# Changes to a minibinder against a DsrE family protein

The target was a DsrE family protein from Xanthomonadales.

Target sequence: MIMRVSVMVLGAPAESSASRLALAVLEAAWAAGAELDTVFLYHKGTYAALNRARQNDEWRRWSQLASAAGLRCVVCRTAWLSQMGAAATEIVPPFRLGGLADWLGACERSDRVLRFGSLS

Starting binder sequence: MKKKKEKKELEKVALSIAALVMLEDFDKKEVKKYKKRILKKVKDKKKFIRFFKAIKKTYEKNGGISKKEVFELAKKEGITKKEFKKIYKVLKQ

Folding the sequences together gives this model.
């Protein structure tokens, strides 16, 4: 059965394994024939979209899923502002700002949604 | 055949409801608006509150949730097809 999957990432790369696990699961799912819809960075997960030097292997993997699998890479605007304040200029492609409507759309198009990370 | 089409329609909207629940702890103001709109359109508010809690519990236990699981939870709580469509309309506004 072919499934369409979206994921939410809640934990910062430096503080948890959430983004690494999300990448591994999405890569494996896509290799197994699943369709990928959206990764939605929320809470501290928004740190994955920073364009600083800590963005290395994981940034390339997100970029490849975006280009090759069509994965929509969305950073929640309210979460970004909460974590970073007014300085929203450091978001790196393929990530873009979005909101509740983007997550609702992702879930509407998907058969399953996964959440990586926990509230802290 | 009629039951299969109704199930497919309900499953189609199911994850949109779960999407709202997943954001509750982080975007409380916006989620609260949608929940208020939903609860104003239904008579049995307690079953919808239980339904939302069941979605959250399932999602937290399993690390995710499918549209089929949300649909089955709705059936268990007695959420009718009509009520399910009302929730969807609120989410699409």
């Amino acid at each position: 059965m072919i499934m369409r999957v979206s994921v939410m990432v809640l934990g910062a790369p430096a503080e948890s394994s959430a983004s690494r696990l999300a990448l591994a699961v999405l890569e494996a799912a896509w290799a197994a024939g699943a369709e990928l819809d959206t990764v939605f960075l929320y809470h501290k997960g928004t740190y994955a979209a920073l364009n600083r030097a800590r963005q290395n292997d994981e940034w390339r993997r997100w970029s490849q899923l975006a280009s090759a699998a069509g994965l929509r890479c969305v950073v929640c605007r309210t979460a970004w502002l909460s974590q970073m304040g007014a300085a929203a200029t450091e978001i790196v492609p393929p990530f873009r700002l979005g909101g509740l409507a983007d997550w609702l759309g992702a879930c509407e198009r998907s058969d399953r949604v996964l959440r990586f990370g926990s509230l802290s | 055949m009629k039951k299969k089409k109704e199930k497919k329609e309900l499953e189609k909207v199911a994850l949109s409801i779960a999407a709202l629940v997943m954001l509750e702890d982080f975007d409380k103001k916006e989620v609260k608006k949608y929940k208020k709109r939903i609860l104003k359109k239904v008579k049995d508010k307690k079953k919808f509150i239980r339904f939302f809690k069941a979605i959250k519990k399932t999602y937290e236990k399993n690390g995710g949730i499918s549209k089929k699981e949300v649909f089955e939870l709705a059936k268990k709580e007695g959420i009718t097809k009509k009520e399910f469509k009302k929730i969807y309309k609120v989410l699409k506004q």

All structures and effects on binding described here were computed predictions, not measurements.

## 1. L15V/A19L

Carrying L15V/A19L, the binder was predicted to attach far less firmly than the starting design, which served as the reference. Both positions lay in binder helix 1. L15 had rested against target C107 and the stretch from S110 to V113, while A19 had fitted against target W103, L104 and C107, with a backbone hydrogen bond to W103. The mutant could not be placed reliably. Leucine may have crowded the close approach at 19, or valine may have been too short at 15.

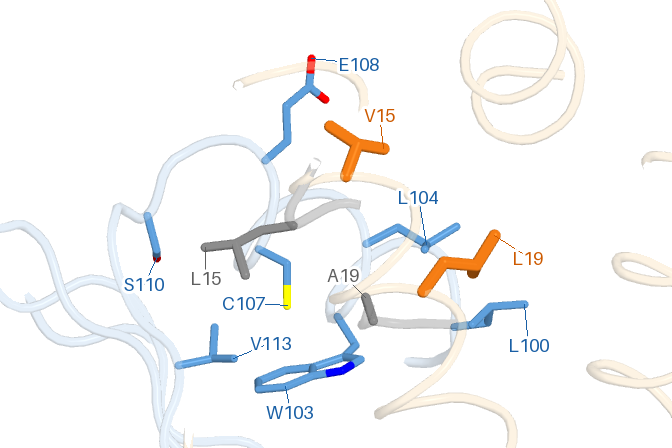
L15V/A19L laid onto the earlier design's pose near target W103, L104, C107 and V113, with old side chains gray, new ones orange and target residues blue. Dashes in these pictures mark polar contacts in a single prediction; some don't hold up in repeat predictions, and the text doesn't count them.

## 2. S16R/L23F/F26L

The S16R/L23F/F26L mutant looked, in the model, like a better binder and became the reference. In helix 1, S16 had only grazed the target, whereas arginine lay along target L104 and formed a salt bridge with E108. F23 exchanged leucine's contact with target M8 for one with F40, keeping Y42, L100 and W103. L26 retained the contacts of the former phenylalanine, added target M8 and took over from binder D27 in making a backbone hydrogen bond to target Y42. Charge pairing and a better fit to the nonpolar surface could both have contributed.

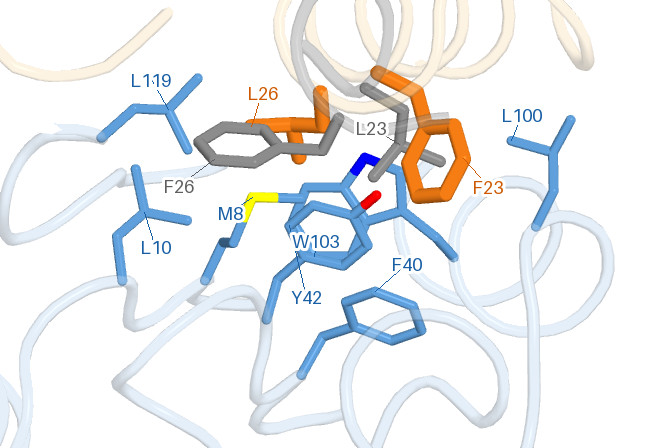
L23F and F26L beside target M8, F40, Y42, L100 and W103.

## 3. R16L/G64F/K67R

The predicted effect of R16L/G64F/K67R was a large reduction in binding. L16 still touched target L104 but could not pair with E108. In the binder's strand, G64 had brushed target V113 and L114, and phenylalanine found no lasting partner. In helix 4, R67 lost both the salt bridge and the backbone hydrogen bond that lysine had made with target D111, despite keeping the charge. Binder L15 also withdrew from target S110 to R112, suggesting that this whole edge had loosened.

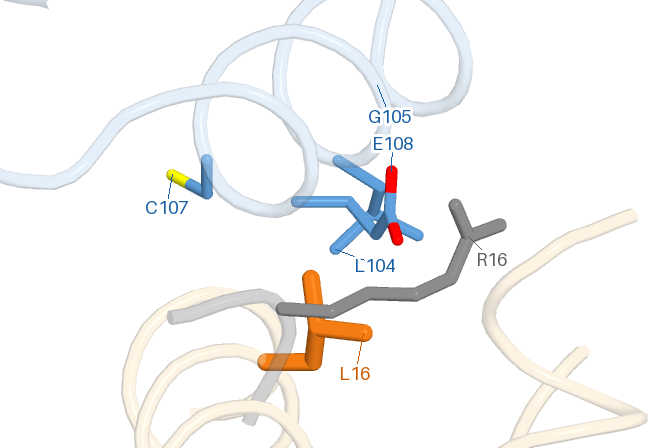
R16L beside target L104, C107 and E108.

## 4. M22I/D25W/Y34L

M22I/D25W/Y34L appeared to impair predicted binding. In helix 1, the branched I22 lost methionine's contacts with target W103 and R115, and W25 traded a salt bridge to R115 for packing against target Y42 and L119. In helix 2, L34 no longer reached target L100 as tyrosine had. Binder A19 also stopped packing against target W103. The added aromatic surface apparently did not make up for these losses.

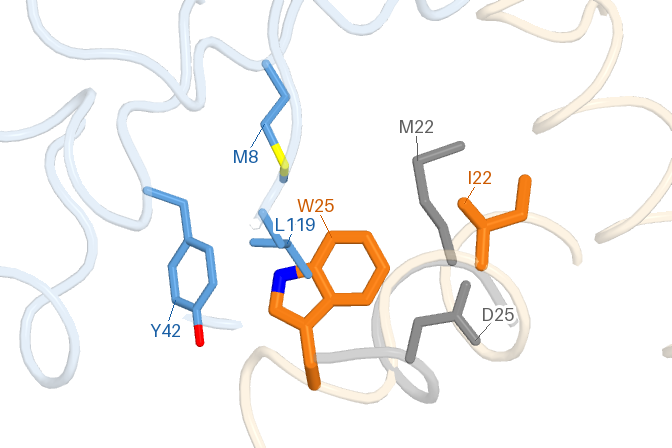
D25W and M22I near target M8, Y42 and L119, with the old binder laid onto the new pose.

## 5. L15M/I65V

The model indicated that L15M/I65V strengthened the interface, and this mutant became the reference. M15 kept target C107 and V113 but gave up leucine's contacts with S110 to R112. V65, in the binder's strand, preserved the backbone pairing with target V113. Elsewhere, binder M22 gained a backbone hydrogen bond to target R115, and binder F23 reached target M8. A flexible methionine and a smaller strand residue may have let helix 1 settle more favorably.

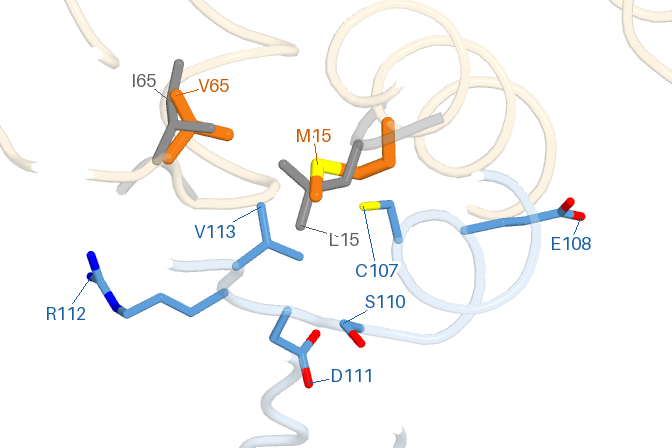
L15M and I65V beside target C107 and the stretch from S110 to V113.

## 6. D27Q/G63N

With D27Q/G63N, the binder was expected to attach about as firmly as the reference, which was retained. Both changes lay in loops. D27 had skimmed target Y42, and the longer glutamine formed a hydrogen bond with target T78. N63 kept glycine's backbone bond to target R115. Binder F23 and L26 lost contact with target Y42 and L10, respectively, which may have offset the new bond.

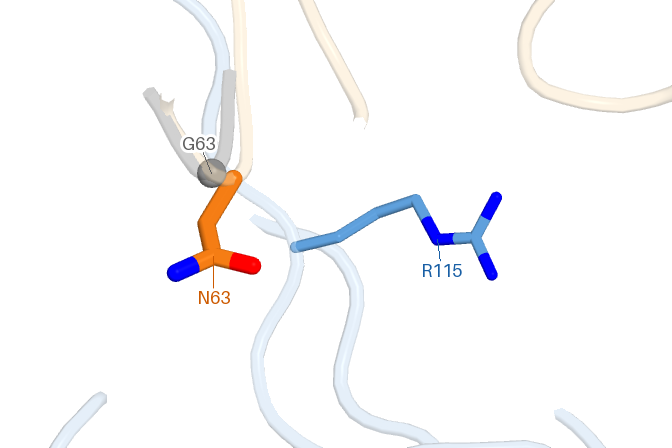
G63N beside target R115.

## 7. R16S/V65M

The R16S/V65M mutant looked like a worse binder than the reference in the prediction. Restoring serine at 16 removed the salt bridge to target E108 and left only slight contact with it and L104. M65 maintained the backbone bond to target V113. The loss of arginine's reach and charge was the more visible explanation, although a cost from methionine in the strand could not be excluded.

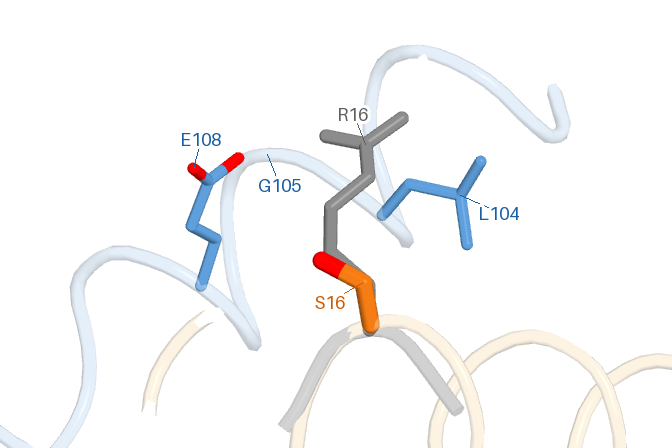
R16S beside target L104, G105 and E108.

## 8. A19E/L20R/L26R

The computed effect of A19E/L20R/L26R was to reduce binding sharply, and no dependable arrangement of the complex emerged. All three helix 1 residues had faced largely nonpolar parts of the target: A19 at L104 and C107, L20 at L104, and L26 at M8, L10, Y42 and L119. Burying charges there would be costly, because they would lose water without obvious partners to replace it.

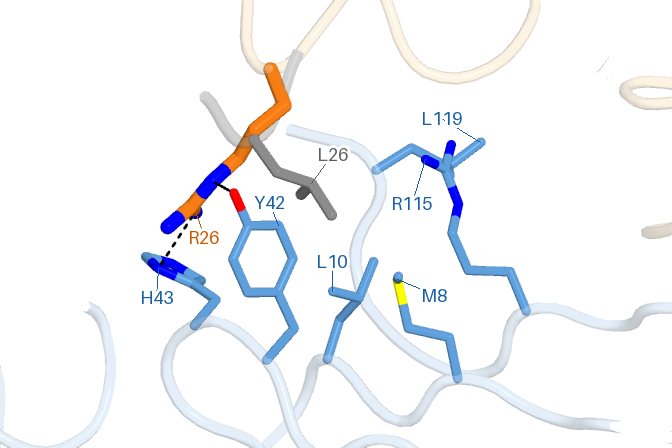
L26R with target M8, L10, Y42, R115 and L119.

## 9. L20F/K67M

L20F/K67M appeared to impair predicted binding severely. F20 touched target L104 as leucine had. M67 retained its packing and backbone bond with target D111 but, being neutral, lost the salt bridge. Although binder M22 gained contact with target R115, binder M15, F23 and Y34 separated from target C107, W103 and L100, respectively. Either the missing charge or displacement by the larger ring could have been responsible.

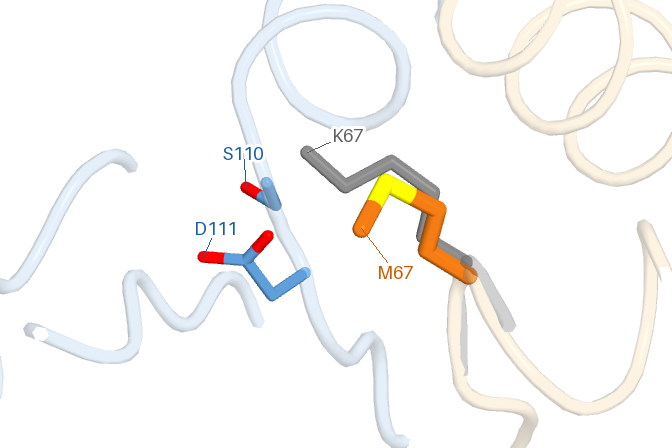
K67M beside target S110 and D111.

## 10. D27Q/E30L/G63N

According to the model, D27Q/E30L/G63N left the interface about as strong as before, and the reference stood. In helix 2, L30 rested against target L100, which glutamate had hardly reached. Q27 now only brushed target Y42, C76 and T78, while N63 kept its backbone bond to target R115. Since D27Q/G63N alone had also been neutral, the added nonpolar contact at 30 seemed to be worth little.

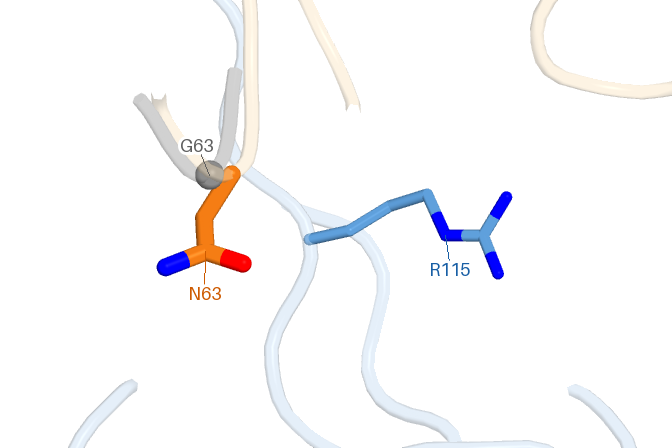
G63N next to target R115.

## 11. M15Q/F23L/Y59L

Carrying M15Q/F23L/Y59L, the binder was predicted to hold the target much less firmly. The polar Q15 stayed against target C107 and bonded to the backbone of S110, but lost V113. L23 kept most of phenylalanine's partners yet fell short of target F40. In helix 3, L59 lost tyrosine's hydrogen bond and packing with target R115. Each change removed a contact, so the decline could not be assigned to any one.

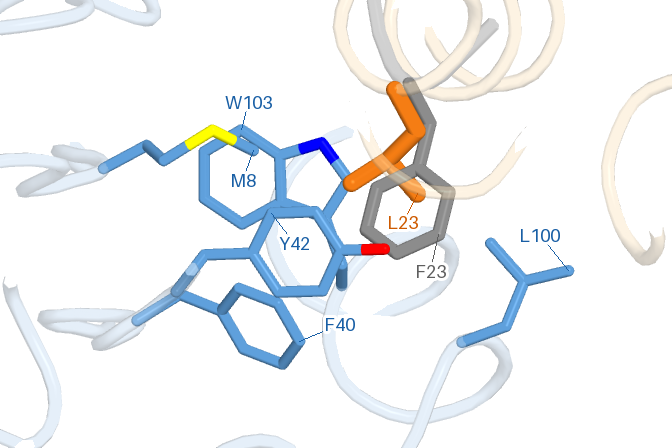
F23L among target M8, F40, Y42, L100 and W103.

## 12. A19S/F23Y

The A19S/F23Y mutant was modelled as a far worse binder than the reference. S19 preserved alanine's contacts with target W103, L104 and C107, and Y23 lost only target Y42, so the contacts hardly explained the size of the effect. Each change, however, added a hydroxyl group to a nonpolar site, where it may have been buried without a suitable partner.

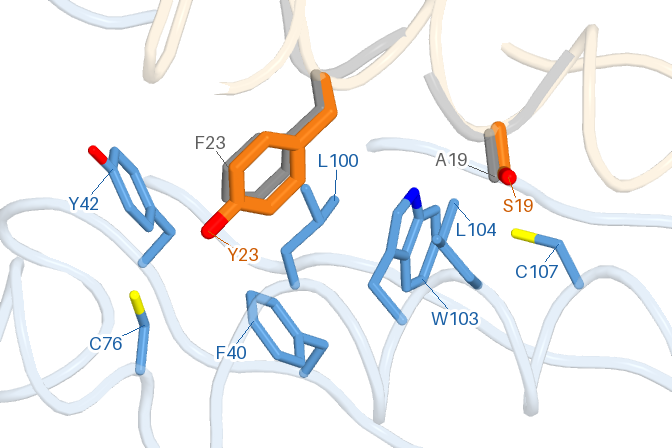
F23Y and A19S near target F40, Y42, L100, W103, L104 and C107.

## 13. M22E/D25E/Y88E

M22E/D25E/Y88E did essentially nothing to predicted binding and was not carried forward. E22 lost methionine's contacts with target W103, V113 and R115, and E25 no longer formed the salt bridge to R115. In helix 5, E88 lost tyrosine's slight contact with target E108. Binder A19 also lost its bond to target W103 and its contact with L104. The contacts did not explain this tolerance, which suggested that these three side chains were dispensable.

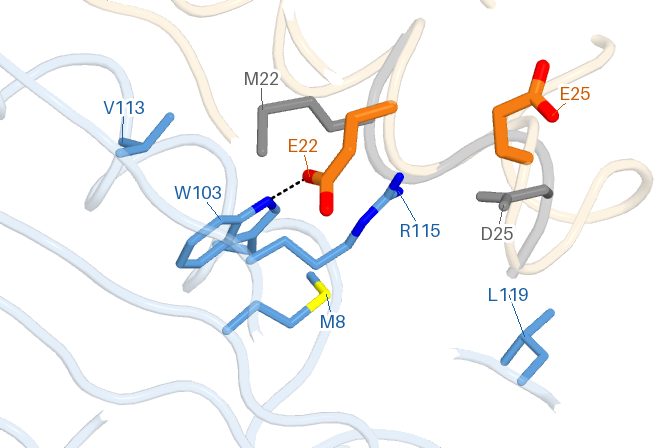
M22E and D25E near target W103, V113, R115 and L119.

## 14. A19L/F23Y/G64K

A19L/F23Y/G64K appeared, by prediction, to impair binding greatly, and the binder shifted on the target. L19 still met target L104 and C107 but lost the backbone bond to W103. Y23 kept only target M8 and W103, and K64 made no lasting contact. Binder L26 moved toward target F40, T78 and L100, while binder K12 and M15 left their partners. Added bulk at 19 and 23 may have levered helix 1 out of position.

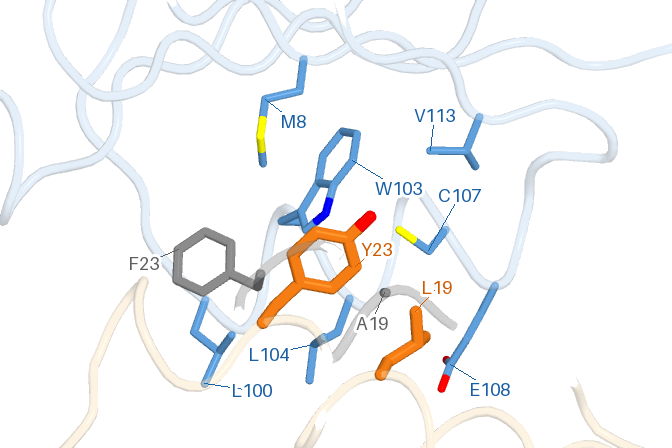
F23Y and A19L near target M8, L100, W103, L104 and C107.

## 15. K12E/M15E/L26P

The model indicated that K12E/M15E/L26P weakened the interface greatly, and it gave no trustworthy placement of the binder. K12 had lain against target E108, and M15 against target C107 and V113, so the glutamates brought negative charge toward an already acidic region. Proline at 26 probably distorted helix 1 as well as removing the leucine that had covered target M8, L10, Y42 and L119.

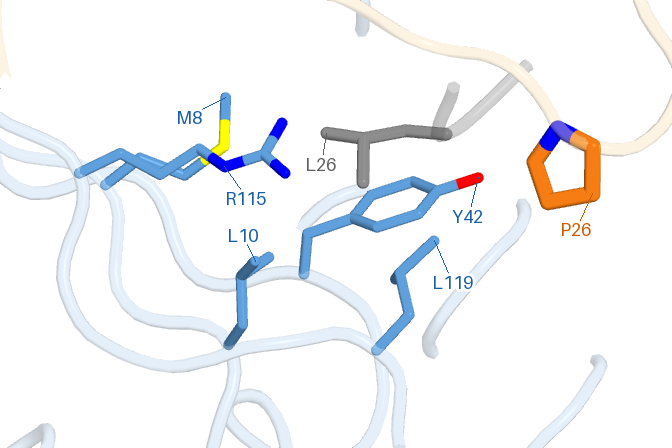
L26P laid onto the earlier design's pose near target M8, L10, Y42 and L119.

## 16. L20V/Y59Q/V65E

With L20V/Y59Q/V65E, the binder was expected to attach far less firmly. The shorter V20 scarcely reached target L104, and Q59 lost tyrosine's interactions with target R115. E65 kept the backbone bond to target V113 but put a charge, and a poorer strand former, in place of valine. New contacts from binder M22 to target R115 and from binder K92 to target E108 evidently did not compensate.

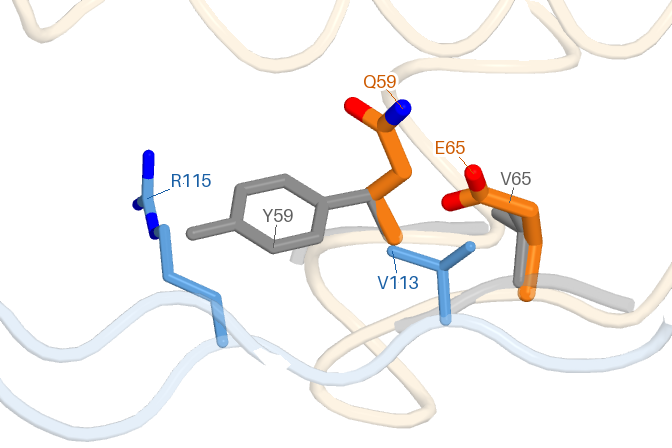
V65E and Y59Q beside target V113 and R115.

## 17. A19F/F23M

The A19F/F23M mutant looked like a worse binder than the reference in the model. F19 lay against target W103, L104 and C107 but lost the backbone bond to W103, and M23 retained only target L100. Binder L26 and Y34 lost their interactions with target Y42's hydrogen-bonding group and with L100, respectively, while binder S66 and E69 engaged target R112. The ring at 19 may have held the helix away while supplying some packing of its own, which would fit a milder loss than in the mutants containing L19.

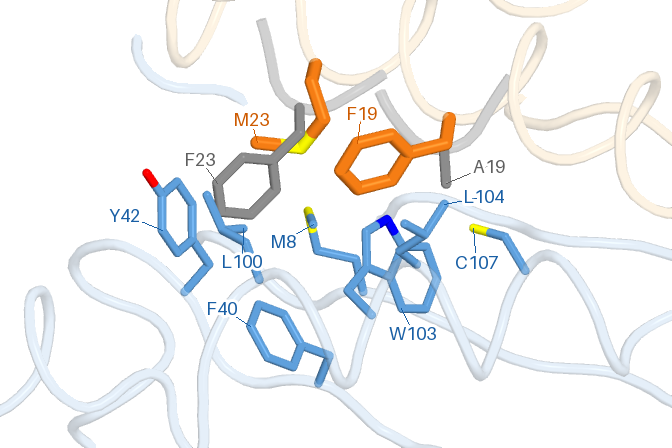
F23M and A19F among target M8, F40, Y42, L100, W103, L104 and C107.

## 18. A19G/D27Q/G63N

The predicted effect of A19G/D27Q/G63N was to improve binding, and this mutant became the reference. G19 gave up alanine's packing against target L104 and C107 but kept the backbone bond to W103. Q27 brushed target Y42, C76 and T78, and N63 remained paired with target R115. Binder M22 lost its bond to R115, and binder F23 its contact with target Y42. Because D27Q/G63N had been neutral on the same reference, the gain pointed to A19G. No added contact explained it, but removing the methyl group may have eased a tight approach between the helices.

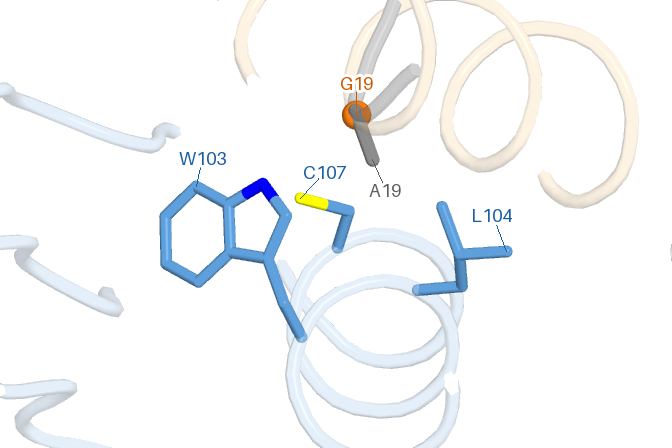
A19G beside target W103, L104 and C107.

## 19. L10M/E30L/Y34K

L10M/E30L/Y34K appeared to have no appreciable effect on predicted binding, and the reference was kept. Binder position 10, in helix 1, made no lasting contact with the target as either leucine or methionine. L30 again met target L100, and K34 preserved tyrosine's contact with that residue, presumably through the nonpolar part of its side chain. This margin of the interface seemed to accept varied chemistry.

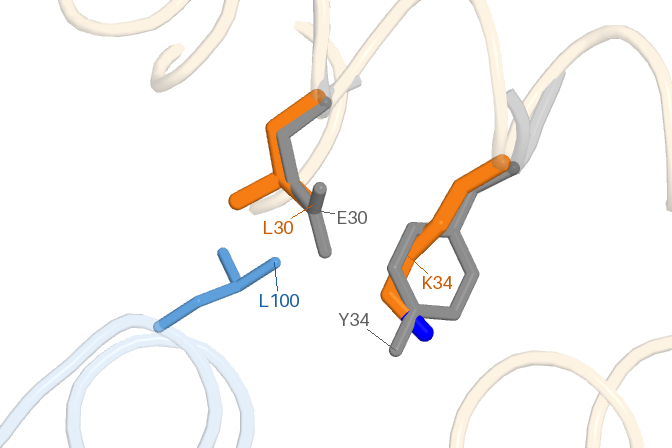
Y34K and E30L beside target L100.

## The final design and the target's requirements

The best design was mutant 18, which carried L15M/S16R/A19G/L23F/F26L/D27Q/G63N/I65V relative to the start. It was predicted to bind far better than the starting design, and its interface was modelled with confidence.

Final binder sequence: MKKKKEKKELEKVAMRIAGLVMFEDLQKKEVKKYKKRILKKVKDKKKFIRFFKAIKKTYEKNNGVSKKEVFELAKKEGITKKEFKKIYKVLKQ

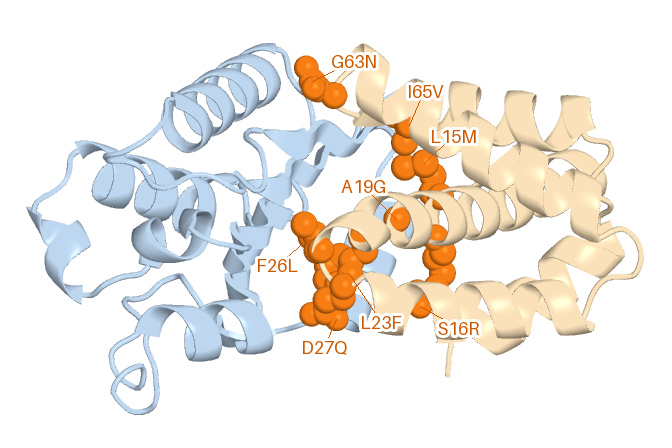
The whole final complex, with the target pale blue, the binder pale orange and side chains that differ from the start shown as orange spheres.

The predictions favored a helix laid closely across the target's nonpolar surface. Binder position 19, facing target W103, L104 and C107, did best as glycine, and every mutant with a residue larger than alanine there fared worse. Around it, the favored set was methionine at 15 against target C107 and V113, leucine at 20 against L104, phenylalanine at 23 among M8, F40, L100 and W103, and leucine at 26 against M8, Y42 and L119.

At the edges, the predictions favored arginine at binder position 16 and lysine at 67, paired with target E108 and D111, and tyrosine at 59 against target R115. Backbone bonds from binder positions 63, 65 and 67 joined target R115, V113 and D111, with valine preferred at 65 and glycine retained at 64. Binder positions 22, 25, 27, 30, 34 and 88, and the side chain at 63, tolerated at least some substitutions.

Most of these preferences were inferred from changes made in combination. Within that limit, the predictions argued against bulk at binder position 19, hydroxyl groups or charges on the nonpolar face of helix 1, proline within that helix, and loss of the salt bridges to target E108 and D111.